User: The target is the IrrE N-terminal-like domain-containing protein from Bacillus.

Target sequence: MIIIYTNKSIKHKAQEIIKKFTYNDPYEICSTLNIPILESNLGQKLNGFLQYYEEEDQYIIQIAKHRMHKKFIVAHELGHYFLHKQLNTFKMLNCSITLEEKLERQADIFAAELIITDRMIYDELPYIKHLSNIQLASYFNTPISIMNLKLEQMKFSPLHNSANTPNMIFNII

Starting binder: MSGRELMRILNAIARNYREGNIPELEKLLKILQDEEASGKARYPAVVEGLIAATQEYIEIVKARQ

In silico complex, binder last:
Amino acid sequence: MIIIYTNKSIKHKAQEIIKKFTYNDPYEICSTLNIPILESNLGQKLNGFLQYYEEEDQYIIQIAKHRMHKKFIVAHELGHYFLHKQLNTFKMLNCSITLEEKLERQADIFAAELIITDRMIYDELPYIKHLSNIQLASYFNTPISIMNLKLEQMKFSPLHNSANTPNMIFNII
Amino acid sequence: MSGRELMRILNAIARNYREGNIPELEKLLKILQDEEASGKARYPAVVEGLIAATQEYIEIVKARQ
Repeated sequence: MIIIYTNKSIKHKAQEIIKKFTYNDPYEICSTLNIPILESNLGQKLNGFLQYYEEEDQYIIQIAKHRMHKKFIVAHELGHYFLHKQLNTFKMLNCSITLEEKLERQADIFAAELIITDRMIYDELPYIKHLSNIQLASYFNTPISIMNLKLEQMKFSPLHNSANTPNMIFNII
Repeated sequence: MSGRELMRILNAIARNYREGNIPELEKLLKILQDEEASGKARYPAVVEGLIAATQEYIEIVKARQ
């Protein structure tokens, strides 16, 4: 099966998930889906992965111990769950390890849109409109690269063209 | 080591951890350590992570016994 995702379609998918679950907390979503989250020593470079055990028909997310942004690691692997589990490359591997860079970037976009919603940014505007990108990433407790992806996505959102102009957000990159 | 071989090893690690099979976990660990030592690993970050995880799993299983 071949599924083509655009950055905009990934954003809409994340919004649909938030609407369905009424949460954007990746840990709560995993609990509702019965996807266990296990913390393991994964060395210095591997942050986590989504795994499928065929014998038990079970998805599991493993994340590295002692990482700062665990919510984003879990959200990234949920991106593989929602976007990639039906792809032939995932089915052949039964895990998200060694997925190609394009698929990793799609999971990053999904995670950014799941964790940092447009509503969160607009609701927080009075407090964040003066912040630099680094300060904004700290404010939302996210990696700077994920904050940058979210801000880039808002430039292509219908909300970017609304009367509620987020010029301060886009100019703080 | 190909991505398919790494997947087979990952699934074998998970299965043998669940079953408490220390000899098989140690065999899998040796395969990964040899791959790391070769200096030619296609996916070195993954190999490093699986080595660390397998070592931890062996210690956990030993503690249960």

Reply: All structures and outcomes here are computed rather than measured, with each effect judged by comparing predicted interfaces.

User: What does G49Y, in the binder's third helix, do?

Reply: G49 lies in faint contact with the target's N41, L42, G43 and L46. The variant ranks worse than the starting design, which serves as the reference until something outranks it. The model cannot place the tyrosine variant with confidence. Glycine probably lets the helix lie close to this target loop, leaving no room for a ring.

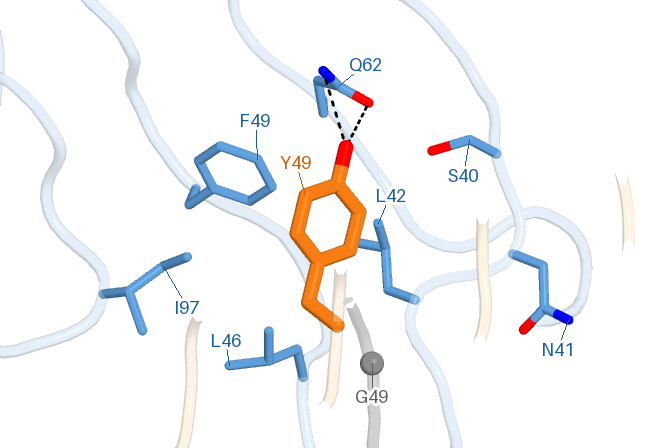
G49Y, with the old residue in gray, the new side chain in orange and target residues, including N41, L42 and L46, in blue. Here and below, any dashes link polar atoms that lie close in one sampled model; only those that persist from model to model count as bonds in the text.

User: What about L6D together with A52Q?

Reply: L6, in the first helix, grazes target T98, while A52, in the third, rests against target N41. The pair is predicted to bind worse, and no reliable complex emerges. Either a new charge beside the interface or a longer side chain against the loop could be responsible, but this variant cannot separate them.

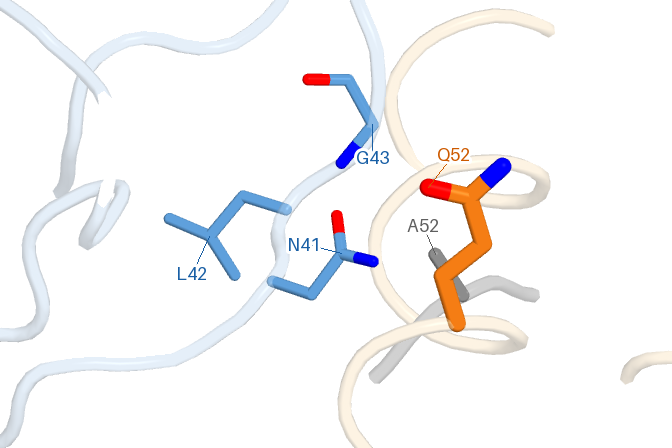
A52Q beside target N41, L42 and G43.

User: How does E48D fare?

Reply: E48, in the third helix, lies against target G43 and Q44. Predicted binding is reduced, and the binder's placement becomes uncertain. Aspartate keeps the charge but is one carbon shorter, which suggests that reach matters here.

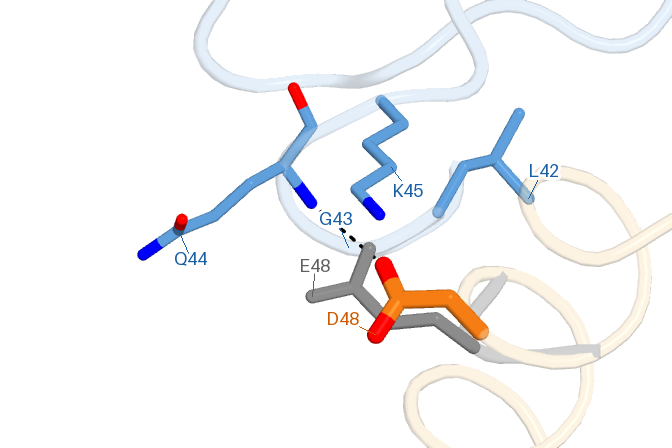
E48D with the target loop from L42 to K45.

User: And R18N with G49T?

Reply: R18, in the first helix, just brushes target Y53, and G49 sits close to the target loop around L42. This variant ranks worse, with no dependable binding mode. Crowding by threonine would fit the G49Y result, though losing the arginine may also contribute.

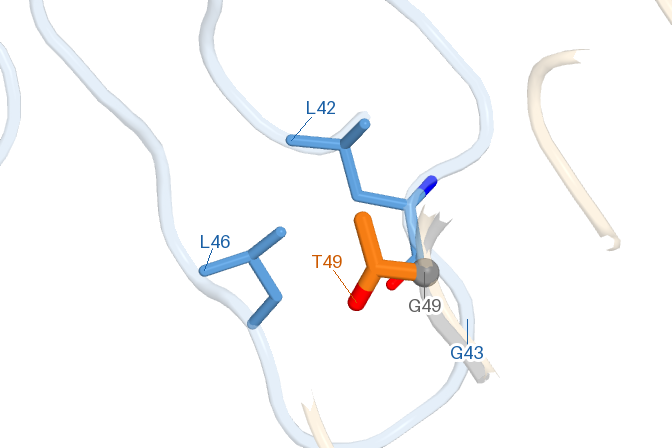
G49T overlaid on the reference pose, near target L42, G43 and L46.

User: What happens with E56N?

Reply: The binder's E56, in the third helix, hydrogen-bonds to the backbone of target N41 and forms a salt bridge with target K65. The edit is expected to hurt. The model no longer settles on a complex, plausibly because the shorter, neutral asparagine cannot keep the salt bridge and may fall short of the backbone.

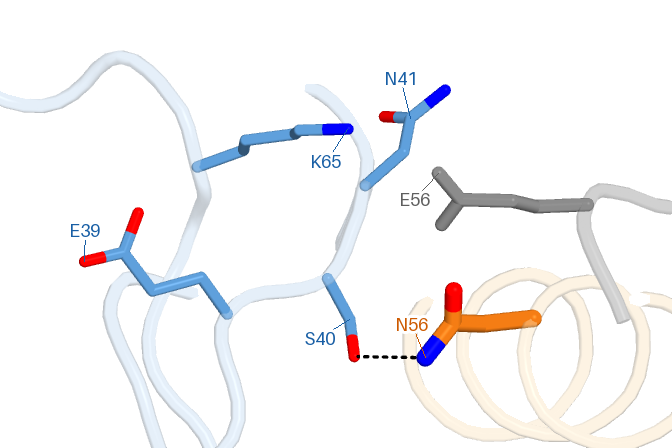
E56N near target S40, N41 and K65.

User: What does G49V do by itself?

Reply: G49 only skims target N41, L42, G43 and L46. With valine, the design is less likely to bind, by the model, and its position on the target is unresolved. Even a modest branched side chain seems too much for this space.

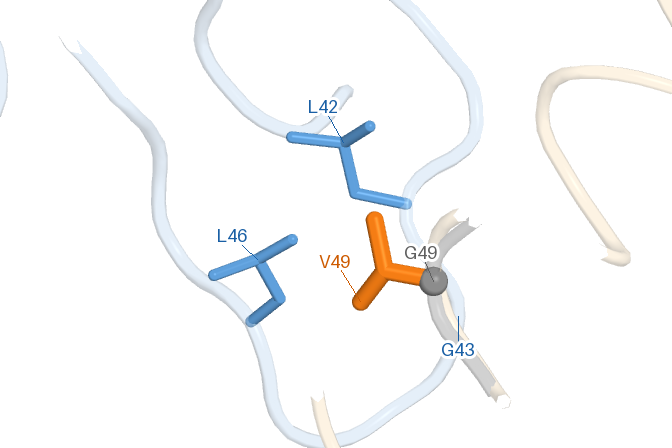
G49V superimposed on the reference pose, with target L42, G43 and L46.

User: How about L10D?

Reply: L10, in the first helix, sits against target F49 and C95. The variant ranks worse and yields no trustworthy arrangement. A likely cause is the cost of stripping water from a carboxylate to put it against a largely nonpolar patch.

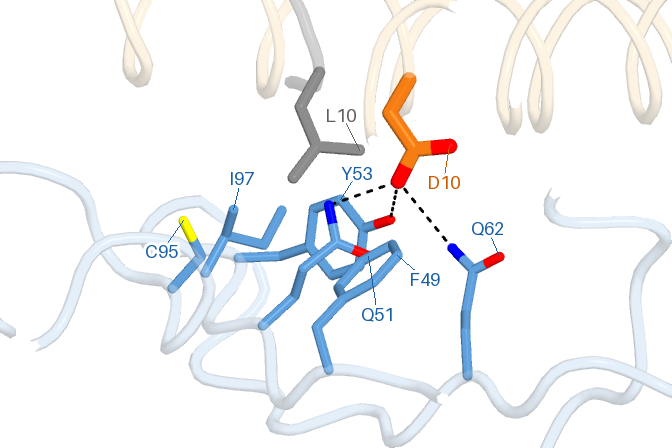
L10D among target residues including F49, Q51, C95 and I97.

User: Suppose N11Q and A52T are combined?

Reply: N11, in the first helix, lightly touches target Q51 and N94, and A52 leans on target N41. Together the edits reduce predicted binding, leaving no clear pose to inspect. Threonine is bulkier than alanine and less suited to a helix, while glutamine moves the amide outward, so either could be at fault.

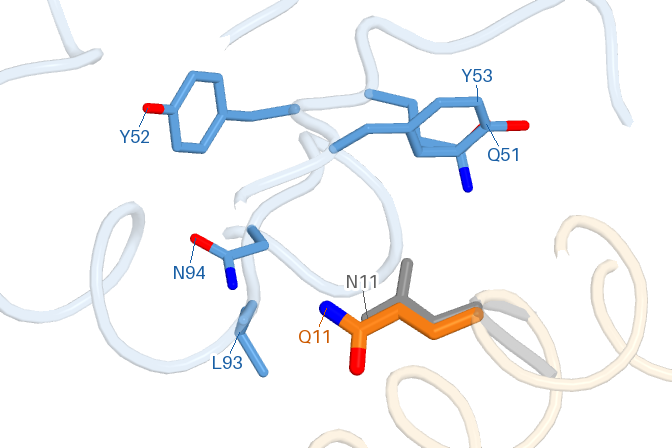
N11Q laid onto the reference pose, near target Q51, Y53 and N94.

User: What comes of A45L plus V46E?

Reply: Both are in the third helix, where A45 contacts target K45 and V46 contacts target I97. The variant is predicted to bind worse, and the model is unsure where it sits. Putting a charge beside the nonpolar I97 is a plausible cause, although neither edit is isolated.

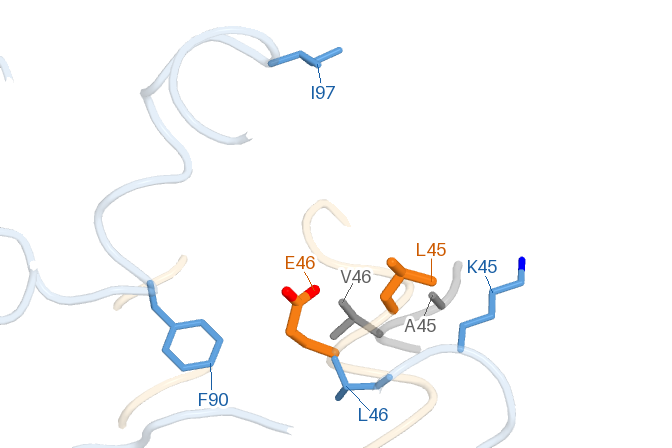
A45L and V46E with target K45, L46, F90 and I97.

User: What is the effect of E48H?

Reply: The glutamate runs alongside target G43 and Q44. Histidine ranks worse and gives no convincing complex. Its mostly neutral ring may be a poor substitute for a flexible acid next to the loop's backbone amides and target K45.

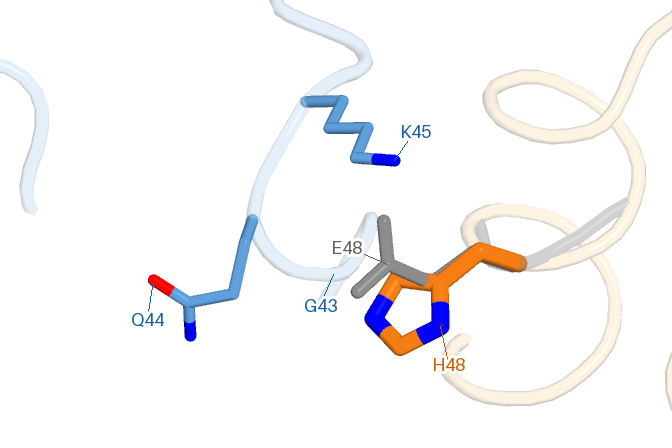
E48H overlaid on the reference pose, beside target G43, Q44 and K45.

User: And E48R?

Reply: This replaces the same contact with target G43 and Q44. Predicted binding is again reduced, with the placement in doubt. Arginine offers length without the negative charge, and aspartate the charge without the length, so this site appears to want both.

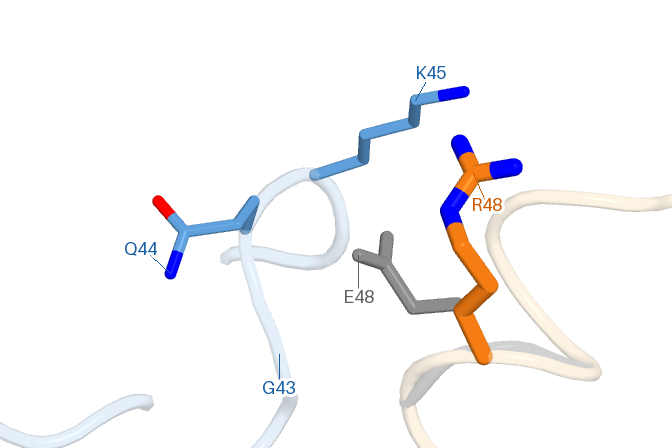
E48R placed on the reference pose, next to target G43, Q44 and K45.

User: How does L10I compare?

Reply: L10 nestles against target F49 and C95. The variant ranks about the same, so the reference stays. Isoleucine only grazes target Q51 and I97, and the binder's E48 loses its packing against target G43 and Q44. The contacts do not explain why these losses cost so little.

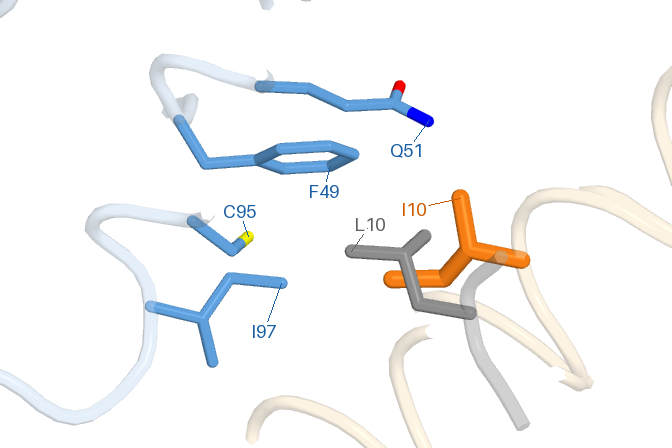
L10I with target F49, Q51, C95 and I97.

User: What about A45W?

Reply: A45 rests on target K45. Predicted binding is essentially unchanged, and the edit is not kept. Tryptophan touches the same lysine and gains no other partner, so its bulk probably faces solvent. This tolerance points toward V46E as the trouble in the earlier pair, without proving it.

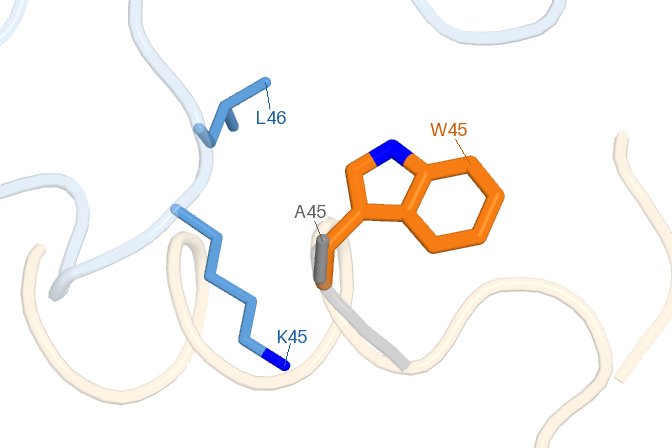
A45W beside target K45 and L46.

User: What do R4Q and V46M do together?

Reply: R4, in the first helix, has only marginal contact with target M92 and L93, while V46 sits against target I97. This variant ranks far better and becomes the reference, with both edits carried forward. Q4 has no stable target partner, whereas M46 now packs against target L46 and F49. The binder's R15 also gains packing and a salt bridge with target E55. Long, flexible methionine plausibly reaches a hydrophobic patch that valine cannot, but its share of the gain is not isolated.

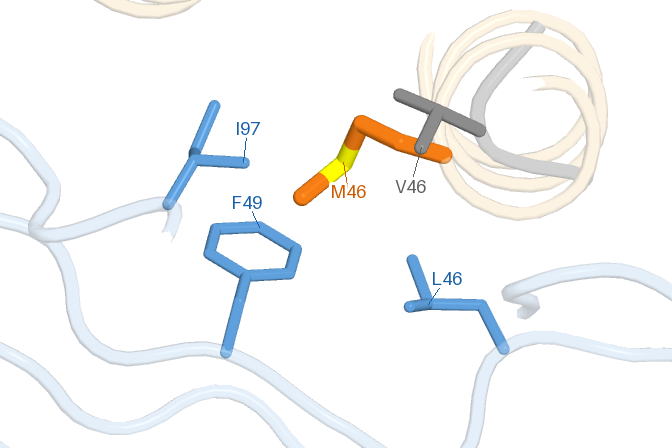
V46M with target L46, F49 and I97.

User: How does A53Q fare on that reference?

Reply: A53, in the third helix, makes a backbone-to-backbone hydrogen bond with target N41. With glutamine the design is predicted to bind far better, making it the new reference. Q53 keeps that bond, adds hydrogen bonds to target S40 and Q62, and lies against target L42. Elsewhere, the binder's N11 gains a hydrogen bond to target Q51 and packing with target Y53, while the binder's Y57 gives up its bond to Q62. Glutamine seems to suit this mixed site, with an amide for the polar groups and a short carbon stretch for the leucine.

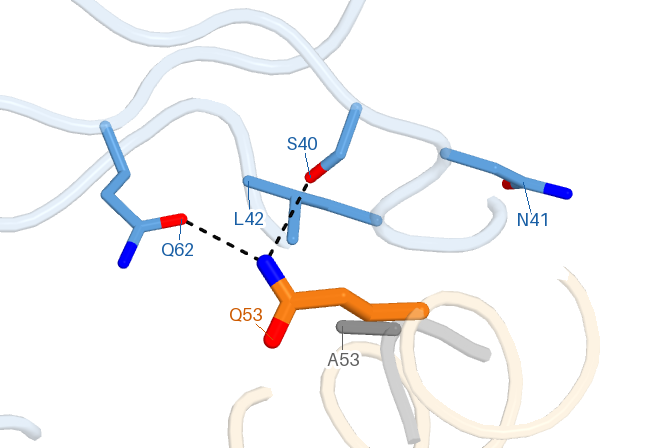
A53Q among target S40, N41, L42 and Q62.

User: What about N11Y with Q53H?

Reply: N11 bonds to target Q51 and touches target Y53, while Q53 engages target S40, N41, L42 and Q62. The variant ranks far worse and is not kept. No credible pose remains. Both edits exchange a hydrogen-bonding amide for a rigid ring, which may spoil the fit at either site or both.

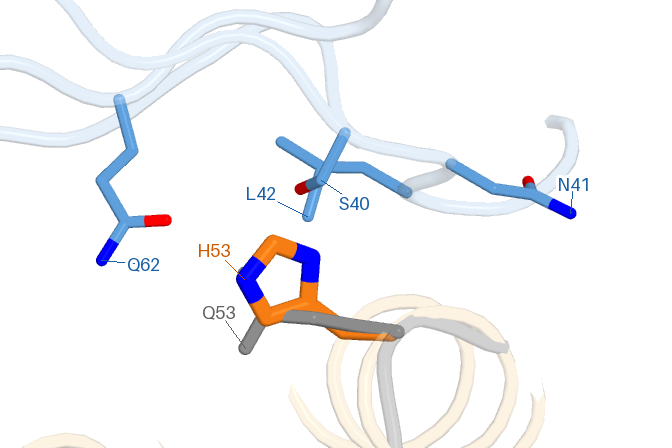
Q53H overlaid on the reference pose, with target S40, N41, L42 and Q62.

User: What happens with L10A?

Reply: In the current reference, L10 contacts target F49 and Q51. Predicted binding is improved, and this variant takes over as the reference. The backbone of A10 hydrogen-bonds to target Q51, the binder's M7 gains packing against target F90, and its R15 against target Y53. A smaller side chain may let the first helix settle closer. Together with L10D and L10I, both made on the starting design, this suggests that the site dislikes an acid but does not need bulk.

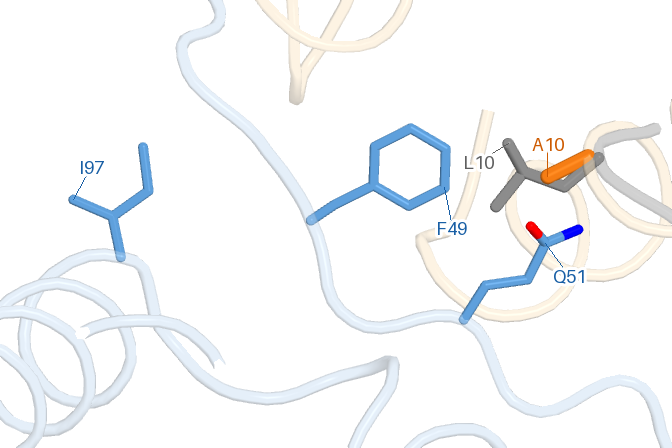
L10A near target F49, Q51 and I97.

User: And Q53A in this setting?

Reply: Q53 bonds to target S40 and Q62 and the backbone of N41, and rests on target L42. Returning to alanine ranks worse, so glutamine stays. Position 53 retains only the backbone bond, while the binder's Y57 switches from packing against target S40 to hydrogen-bonding with it. That apparently fails to compensate, supporting a role for the glutamine side chain itself.

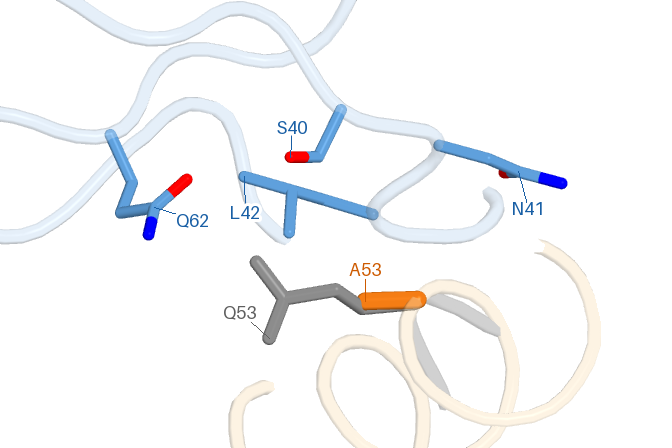
Q53A beside target S40, N41, L42 and Q62.

User: What does Q4E do?

Reply: Q4 makes only glancing contact with target F90. By the model, the variant is about as likely to bind as the reference, which stays in place. E4 forms a backbone-to-backbone hydrogen bond with F90 and lies against target K91. These additions bring no clear benefit, perhaps because they sit at the edge of the interface.

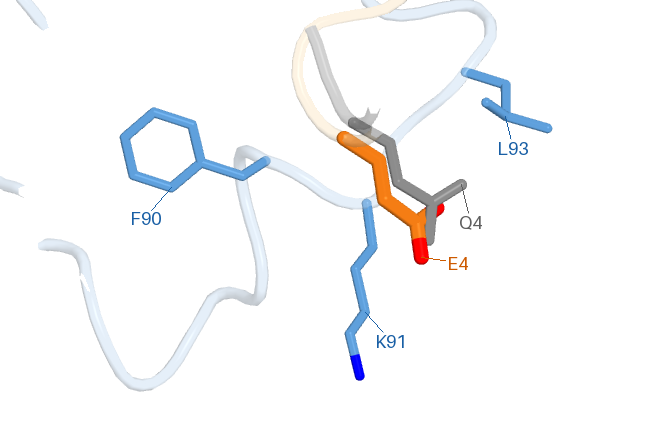
Q4E with target F90, K91 and L93.

User: Which design ranks best overall?

Reply: The one carrying R4Q, L10A, V46M and A53Q, which is predicted to bind far better than the start.

Its sequence is: MSGQELMRIANAIARNYREGNIPELEKLLKILQDEEASGKARYPAMVEGLIAQTQEYIEIVKARQ

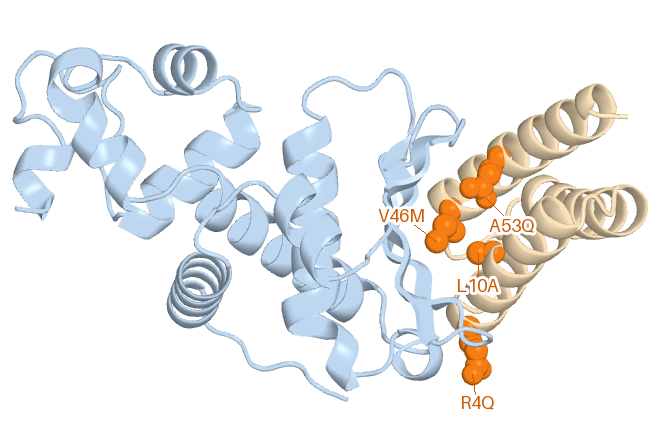
The whole final complex, with the target in pale blue, the binder in pale orange and the side chains that differ from the start as orange spheres.

User: So what does this target want from a binder?

Reply: The predictions favor a third helix lying close along the target from S40 to L46. Glutamine at binder position 53 has the clearest support, bonding to target S40 and Q62. Glutamate is preferred at 48, where it bonds to the backbone of target Q44 and K45 in the final model, and at 56, where it pairs with target K65. Glycine is favored at 49. A flexible hydrophobic residue at 46, against target L46 and F49, and alanine at 52 also appear suitable, though that evidence comes from paired edits.

On the first helix, the predictions favor alanine at 10. In the final model, the binder's M7 meets target F90, its N11 bonds to target Q51 and the Y52 backbone, and its R15 and R18 pair with target E55 and E56. The binder's loop residues R42 and Y43 engage target E100. None of these supporting residues is edited alone, so their importance is less certain. Positions 4 and 45 look tolerant.

The predictions argue against added bulk at binder position 49, an acid at 10 and probably at 46, replacing the glutamates at 48 or 56, trimming 53 to alanine, and putting rings at 11 and 53 together.